# A three-helix minibinder on a truncated hemoglobin

The binder covers a broad, largely hydrophobic surface of a group 1 truncated hemoglobin from Pseudomonadota, formed by several helices and their connecting loops. Aliphatic and aromatic side chains fill its middle, with charged groups toward the rim. All structures and outcomes here are a model's predictions, and none comes from an experiment.

Target sequence: MTSLYDKLGGAPAVEAAVDIFYGKVLADARIKHFFSSTDMARQRQHQKSFLTFAFGGPNAYHGRNMRAAHQQLVDKLGLDDSHFDAVVENLAATLGALGVPQALIAEVGQVAASVRDDVLGR

Starting binder: PFSFEQAEAFYREALAIIEEAMDNPDLSDGEYSILYLMLTLLQAFMEAIIRRLAAEGAPEEELRRRQRELQEARLRSDRRMLRRIRQ

The binder's first helix lies along target Val14, Val18 and Phe21, its second runs from target Phe35 past Val87 to Val111, and its third meets target Met66. Each variant carries mutations in the binder and is compared with the parent, the best design so far.

## Leu35Tyr, Leu41Ala and Arg52Met

This variant is predicted to bind better and becomes the parent. Tyr35 keeps leucine's contact with target Tyr22, adds a hydrogen bond to it and reaches target Phe35. Ala41 gives up most of leucine's packing around target Val87, which may relieve crowding. Met52 trades a salt bridge with target Glu107 for nonpolar contact with target Ala103 and Leu104, while binder Arg51 takes over the bridge. No single mutation can be credited.

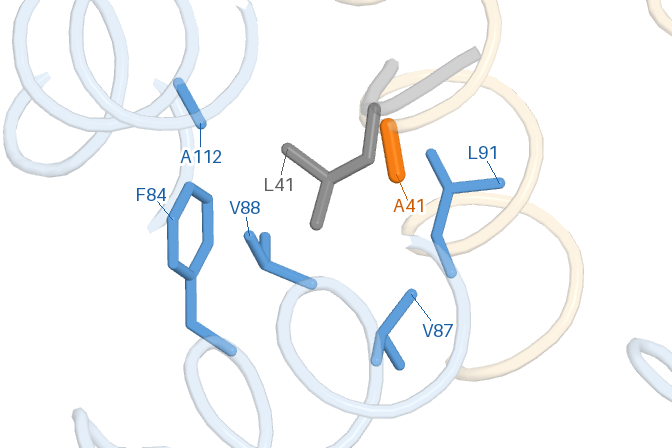
Leu41Ala near target Phe84, Val87 and Val88, with the old side chain gray, the new one orange and target residues blue. Each close-up shows one of several predicted models, with close polar atoms joined by dashes; a bond that most other predictions lack is treated as absent in the text.

## Glu13Met, Asp29Ala and Met38His

Predicted affinity decreases sharply, and the binder shifts position. Met38 lies against target Phe21, Tyr22, Val25 and Val87, but histidine retains only Phe21 and Val87; a polar, rigid ring probably suits this greasy site poorly. Ala29 loses target Leu77, and Met13 touches target Leu8 in place of Val18.

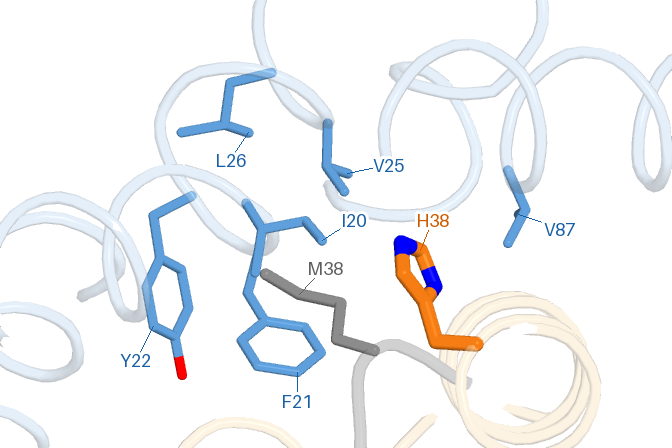
Met38His among target Phe21, Tyr22, Val25 and Val87.

## Phe2Asp, Ile34Asp and Asp78Val

The model finds this variant far less likely to bind and cannot place it reliably. In the parent, Phe2 covers target Val100, Pro101 and Leu104, Ile34 nestles against target Ile31, Phe34 and Phe35, and Asp78 touches target Met66. Carboxylates at the two hydrophobic sites would presumably lose water without gaining a partner.

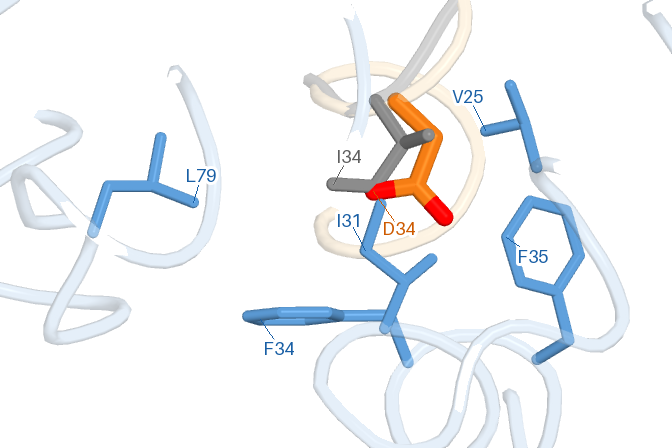
Ile34Asp laid onto the parent's pose, near target Ile31, Phe34 and Phe35.

## Ala21Phe, Ile34Phe and Met38Leu

This variant is expected to be a much weaker binder, with no dependable pose. All the new side chains are hydrophobic, so shape is the likelier problem. Rings replace Ala21, which only grazes target Tyr22, and the more compact Ile34, while branched leucine may not follow methionine's path toward target Phe21.

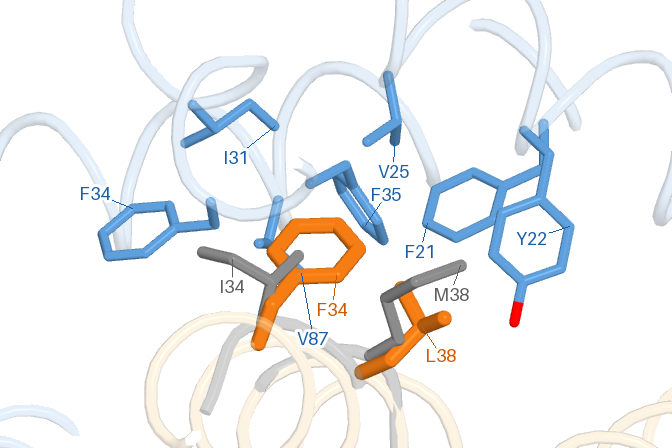
Ile34Phe and Met38Leu near target Phe21, Val25, Phe34 and Phe35.

## Gln6Asp, Ile34Met and Ala41Arg

The variant is predicted to bind far worse, and its placement is uncertain. Arg41 would push a long, charged chain toward target Val87, Val88 and Leu91, a plausible cause. Replacing Gln6, which touches target Tyr5, and reshaping Ile34 may also contribute.

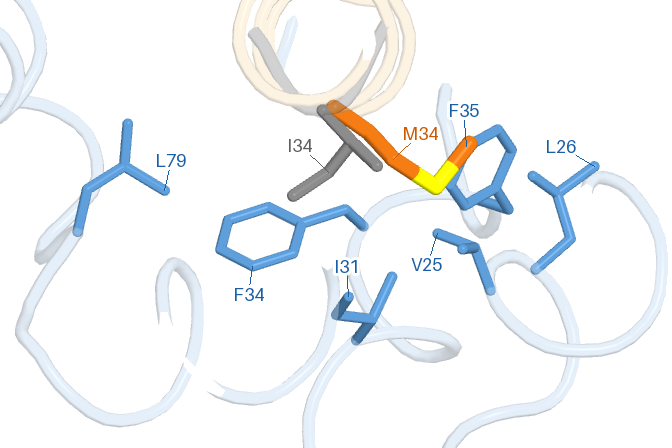
Ile34Met laid onto the parent's pose, beside target Ile31, Phe34 and Phe35.

## Glu31Asp, Tyr35Phe and Ala44Lys

Predicted affinity falls steeply, and the model settles on no trustworthy pose. Phe35 lacks the hydroxyl that bonds to target Tyr22, and Asp31 shortens a side chain resting on target Phe35. Lys44 may matter more, putting bulk and charge where alanine fits against target Val111 and Ala112.

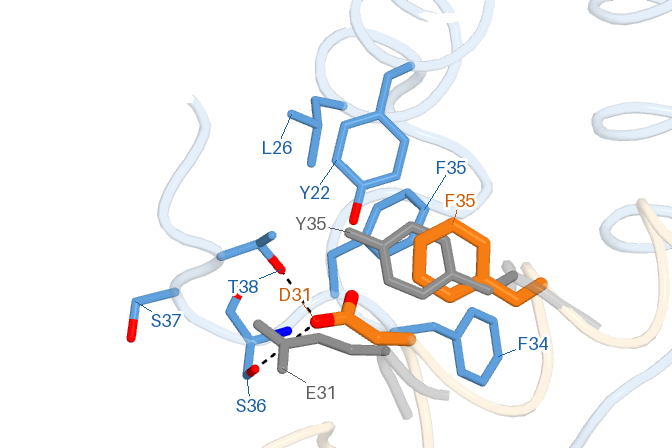
Glu31Asp and Tyr35Phe near target Tyr22, Phe35 and Thr38.

## Gln6Phe, Ile17Glu and Ser33Ala

Predicted binding is about the same, so the parent stays. Phe6 exchanges target Tyr5 for a nonpolar patch of target Leu8, Ala13, Val14 and Leu98. Any gain may be offset by Glu17, which leaves target Val18 and approaches the like-charged target Asp19, or by the loss of binder Tyr35's hydrogen bond. Ala33, like serine, makes little contact.

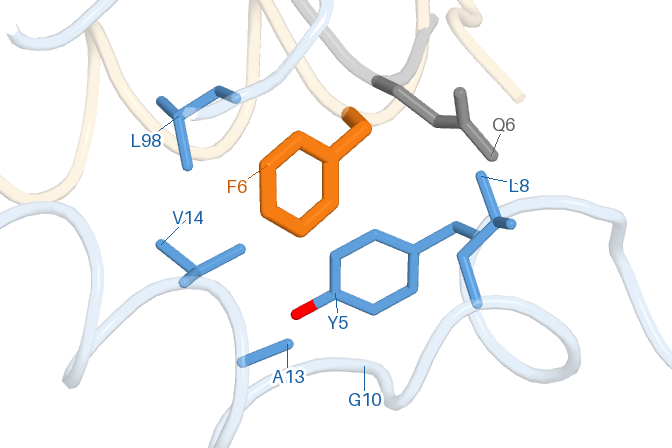
Gln6Phe beside target Leu8, Ala13, Val14 and Leu98.

## Ala44Arg, Leu82Met and Gln87Glu

By the model, this variant is much less likely to bind. Arg44 hydrogen-bonds to the backbone of target Ala54 but loses target Ala112, and binder Glu47 and Arg51 come away from target Val111. The long side chain may be wedging the helices apart. Met82 keeps target Met66 but loses target Phe55 and Tyr61, while position 87 stays out of steady contact.

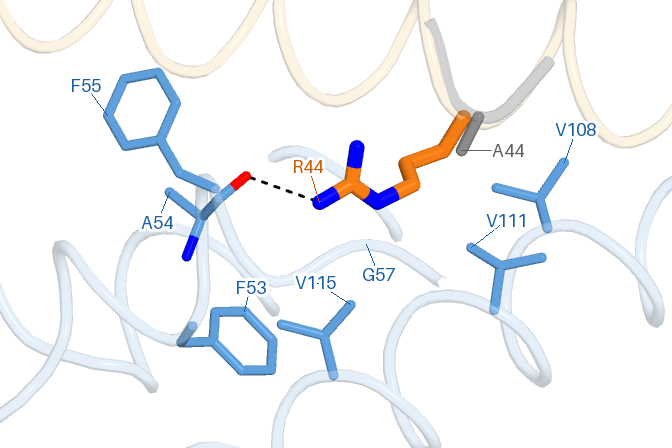
Ala44Arg near target Ala54, Val108 and Val111.

## Gln6Asn, Met52Gln and Arg86Ser

Predicted affinity is essentially unchanged, and the parent is kept. Asn6 touches target Tyr5 as glutamine does. Gln52 only brushes target Leu104, and Ser86 gives up a marginal contact with target Phe55. Methionine's packing at position 52 therefore appears dispensable.

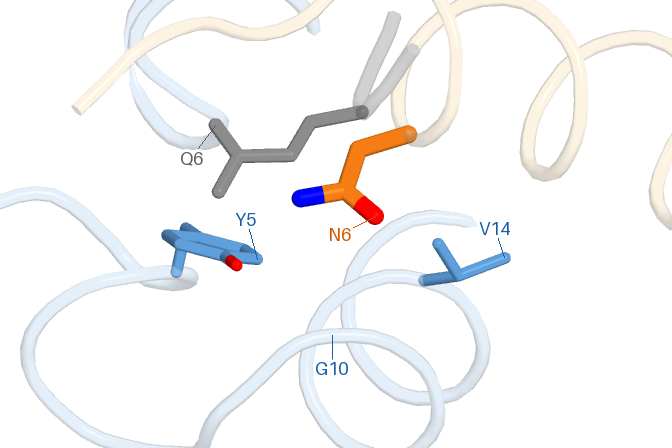
Gln6Asn near target Tyr5 and Val14.

## Glu13Asp, Asp29Tyr and Ile34Leu

A much weaker binder is expected from this set. The shorter Asp13 scarcely reaches target Val14 and Val18. Leu34 contacts target Val25 in place of Phe34, and binder Tyr35 loses target Phe35, suggesting that even an isomer can unsettle this cluster. Tyr29 adds contact with target His46, evidently without compensating.

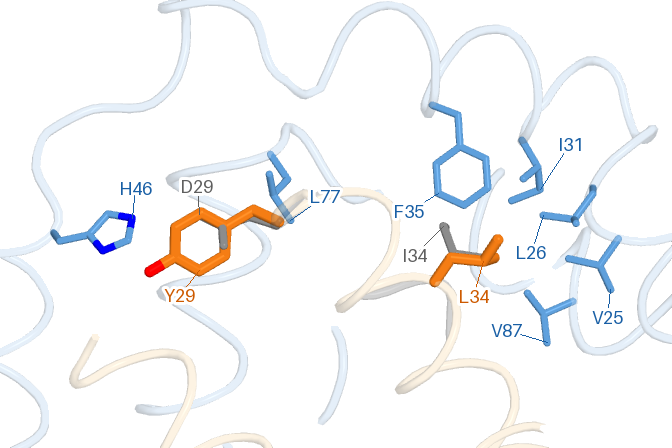
Asp29Tyr and Ile34Leu near target Val25, Ile31, Phe35, His46 and Leu77.

## Glu31Gln, Ile34Met and Ala41Leu

This combination is predicted to bind far worse. Leu41 regains its packing on target Phe84, Val87, Val88 and Ala112, Met34 adds target His83, and Gln31 moves from target Phe35 to Met40. Yet binder Phe10 loses target Leu98, Ala14 loses target Val18, and Tyr35 loses its hydrogen bond. Extra bulk on the second helix may loosen the fit elsewhere.

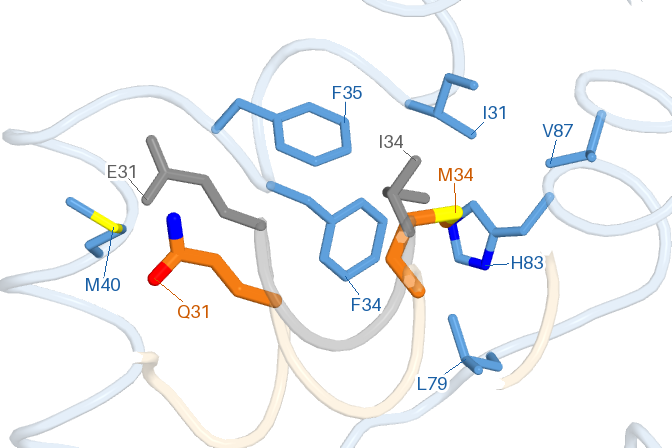
Ile34Met and Glu31Gln near target Phe34, Phe35, Met40 and His83.

## Phe10Val, Arg51Lys and Arg86Glu

Predicted affinity decreases. Phe10 fills a hydrophobic pocket, and valine, although it touches target Val14, Ala17 and Leu98, no longer reaches target Phe21, Leu91 or Leu95. That vacancy is the likeliest cause, since Lys51 preserves the salt bridge to target Glu107 and Glu86 gives up very little contact.

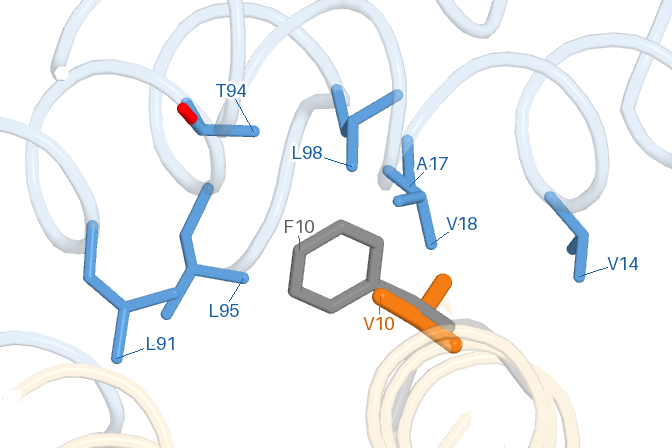
Phe10Val among target Val14, Ala17, Leu91, Leu95 and Leu98.

## Gln6Tyr, Leu37Met and Leu42Gly

This variant is expected to be a weaker binder. Gly42 removes leucine's packing on target Phe21 and may destabilize its own helix; binder Phe10 loses Phe21 too. Met37 extends to target Leu79 and Val119, whereas Tyr6 merely skims target Val14.

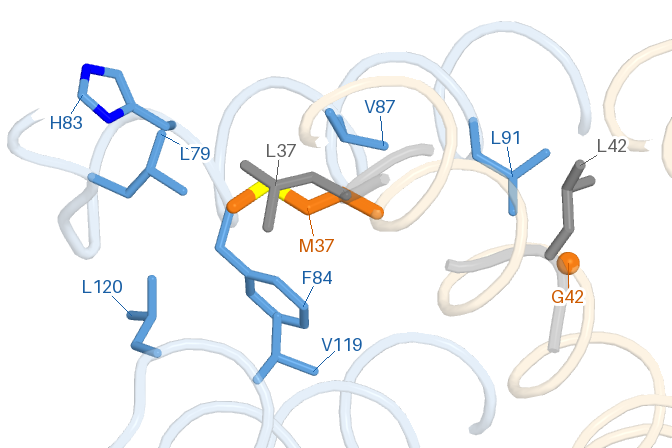
Leu37Met and Leu42Gly near target Leu79, Phe84, Val87, Leu91 and Val119.

## Phe10Thr, Leu37Val and Ile85Thr

Binding is far less likely, by the model. Small, polar Thr10 only grazes target Ala17, leaving the pocket nearly empty. Val37 loses target His83 and Thr85 loses target Phe55, so all three mutations strip away packing.

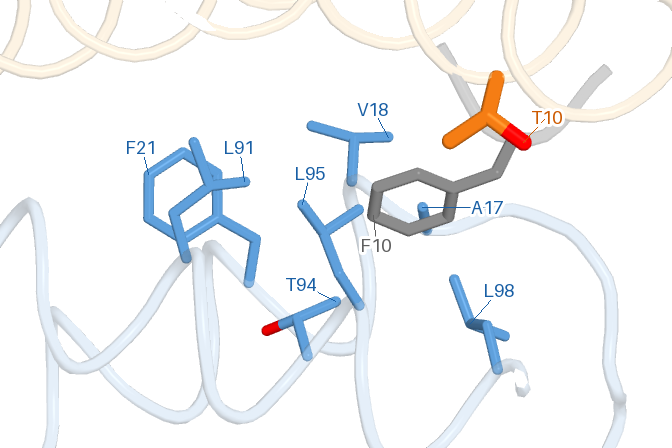
Phe10Thr facing target Ala17, Phe21, Leu91 and Leu95.

## Gln6Phe, Asp78Glu and Ile85Phe

Predicted affinity increases, and this variant becomes the parent. Phe6 again covers target Leu8, Ala13, Val14 and Leu98, this time keeping target Tyr5, while the binder's N-terminus settles on target Leu4. The longer Glu78 reaches a hydrogen bond with target His62. Phe85 leaves target Phe55 and adds target Gln72 and Leu73. Both ends of the binder gain contact, and their contributions cannot be separated.

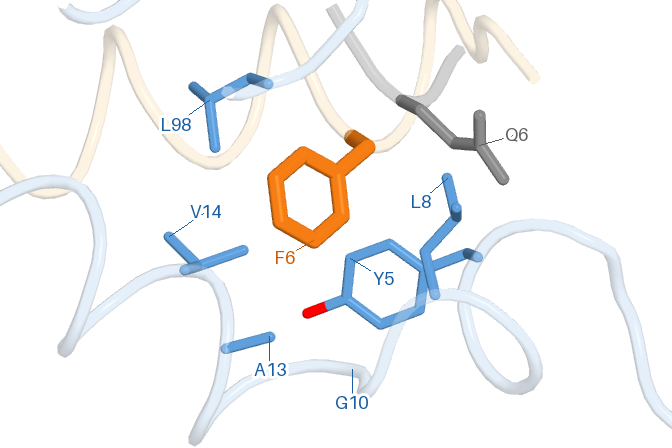
Gln6Phe against target Tyr5, Leu8, Val14 and Leu98.

## Ile17Glu, Met81Leu and Arg84Gln

The variant is predicted to bind about as well as the parent and is not carried forward. Glu17 loses target Tyr22 and again nears target Asp19. Leu81 swaps target Met66 for Ala69 and His70, and Gln84 gains a hydrogen bond to target Lys48. These changes may cancel, or each may be small.

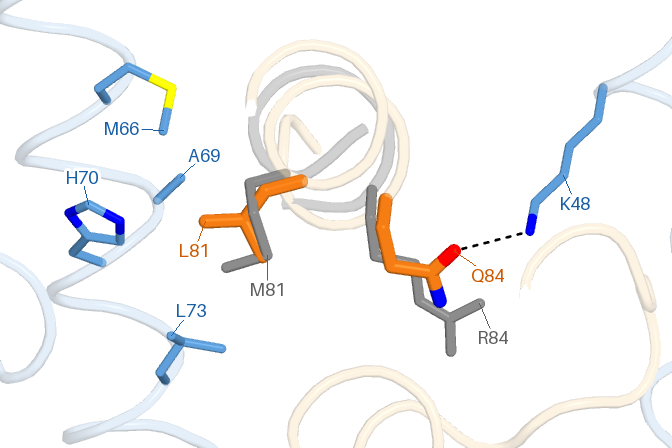
Met81Leu and Arg84Gln near target Lys48, Ala69, His70 and Leu73.

## Asp29Glu, Tyr35Asn and Leu82Ala

The model predicts worse binding. Glu29 maintains the salt bridge to target Lys76. Asn35 still hydrogen-bonds to target Tyr22 but lacks the ring's packing on Tyr22 and target Phe35, and Ala82 withdraws from target His62, Asn65 and Met66. With those polar links intact, lost packing is the probable explanation.

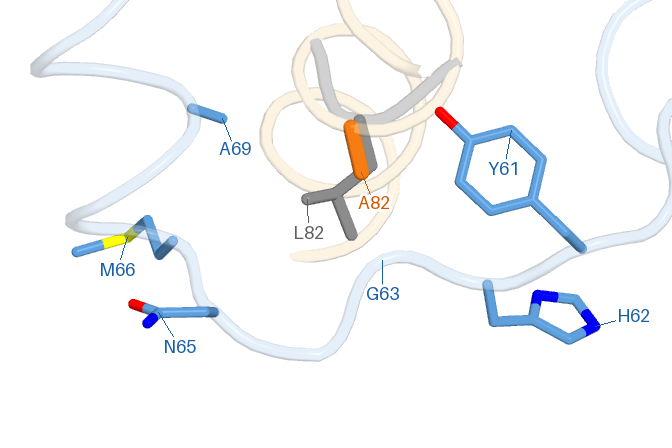
Leu82Ala near target His62, Asn65 and Met66.

## Phe6Asn, Ala44Pro and Met52Arg

This variant is expected to be a far weaker binder. Asn6 hydrogen-bonds to target Tyr5 but abandons the nonpolar patch, and Arg52 loses target Ala103. Pro44 keeps alanine's contacts, so any harm it does probably comes from straining the helix, where proline cannot donate a backbone hydrogen bond.

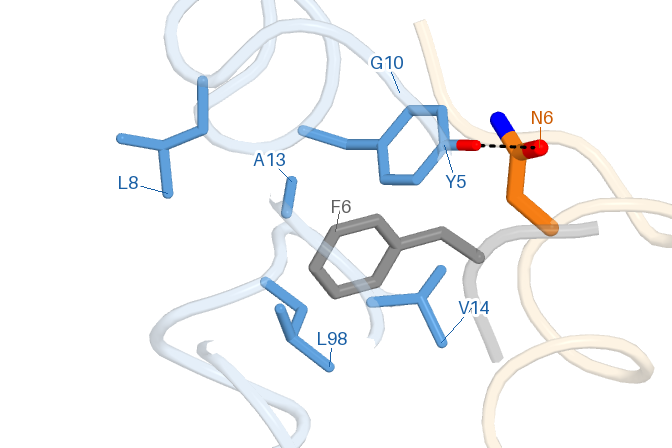
Phe6Asn beside target Tyr5, Leu8, Val14 and Leu98.

## The final design

The best design carries Gln6Phe, Leu35Tyr, Leu41Ala, Arg52Met, Asp78Glu and Ile85Phe. It is predicted to bind far better than the starting binder, with a confidently modelled interface.

Final binder: PFSFEFAEAFYREALAIIEEAMDNPDLSDGEYSIYYLMLTALQAFMEAIIRMLAAEGAPEEELRRRQRELQEARLRSERRMLRRFRQ

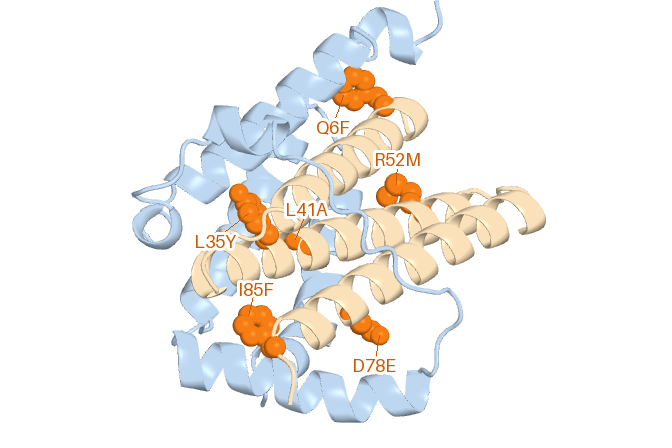
The final complex, with the target pale blue, the binder pale orange and side chains that differ from the start as orange spheres.

## What the target wants

The predictions favor closely fitted hydrophobic side chains, though each inference rests on grouped mutations. Binder Phe10 fills the pocket lined by target Phe21, Leu91 and Leu95, while Met38 and Leu42 also meet target Phe21. Binder Ile34 suits the cluster of target Ile31, Phe34 and Phe35, and every variant replacing it is predicted to bind far worse. At binder position 35, tyrosine offers both packing and a hydrogen bond to target Tyr22.

Binder positions 41 and 44 appear to need small side chains, with alanine favored at both. Toward the edges, the predictions favor binder Phe6, Leu82 and Phe85 for packing, Glu78 beside target His62, an acid at 29 facing target Lys76 and a base at 51 facing target Glu107. They disfavor charge on hydrophobic patches, small residues at position 10, bulk at 41 and 44, and glycine or proline within the second helix.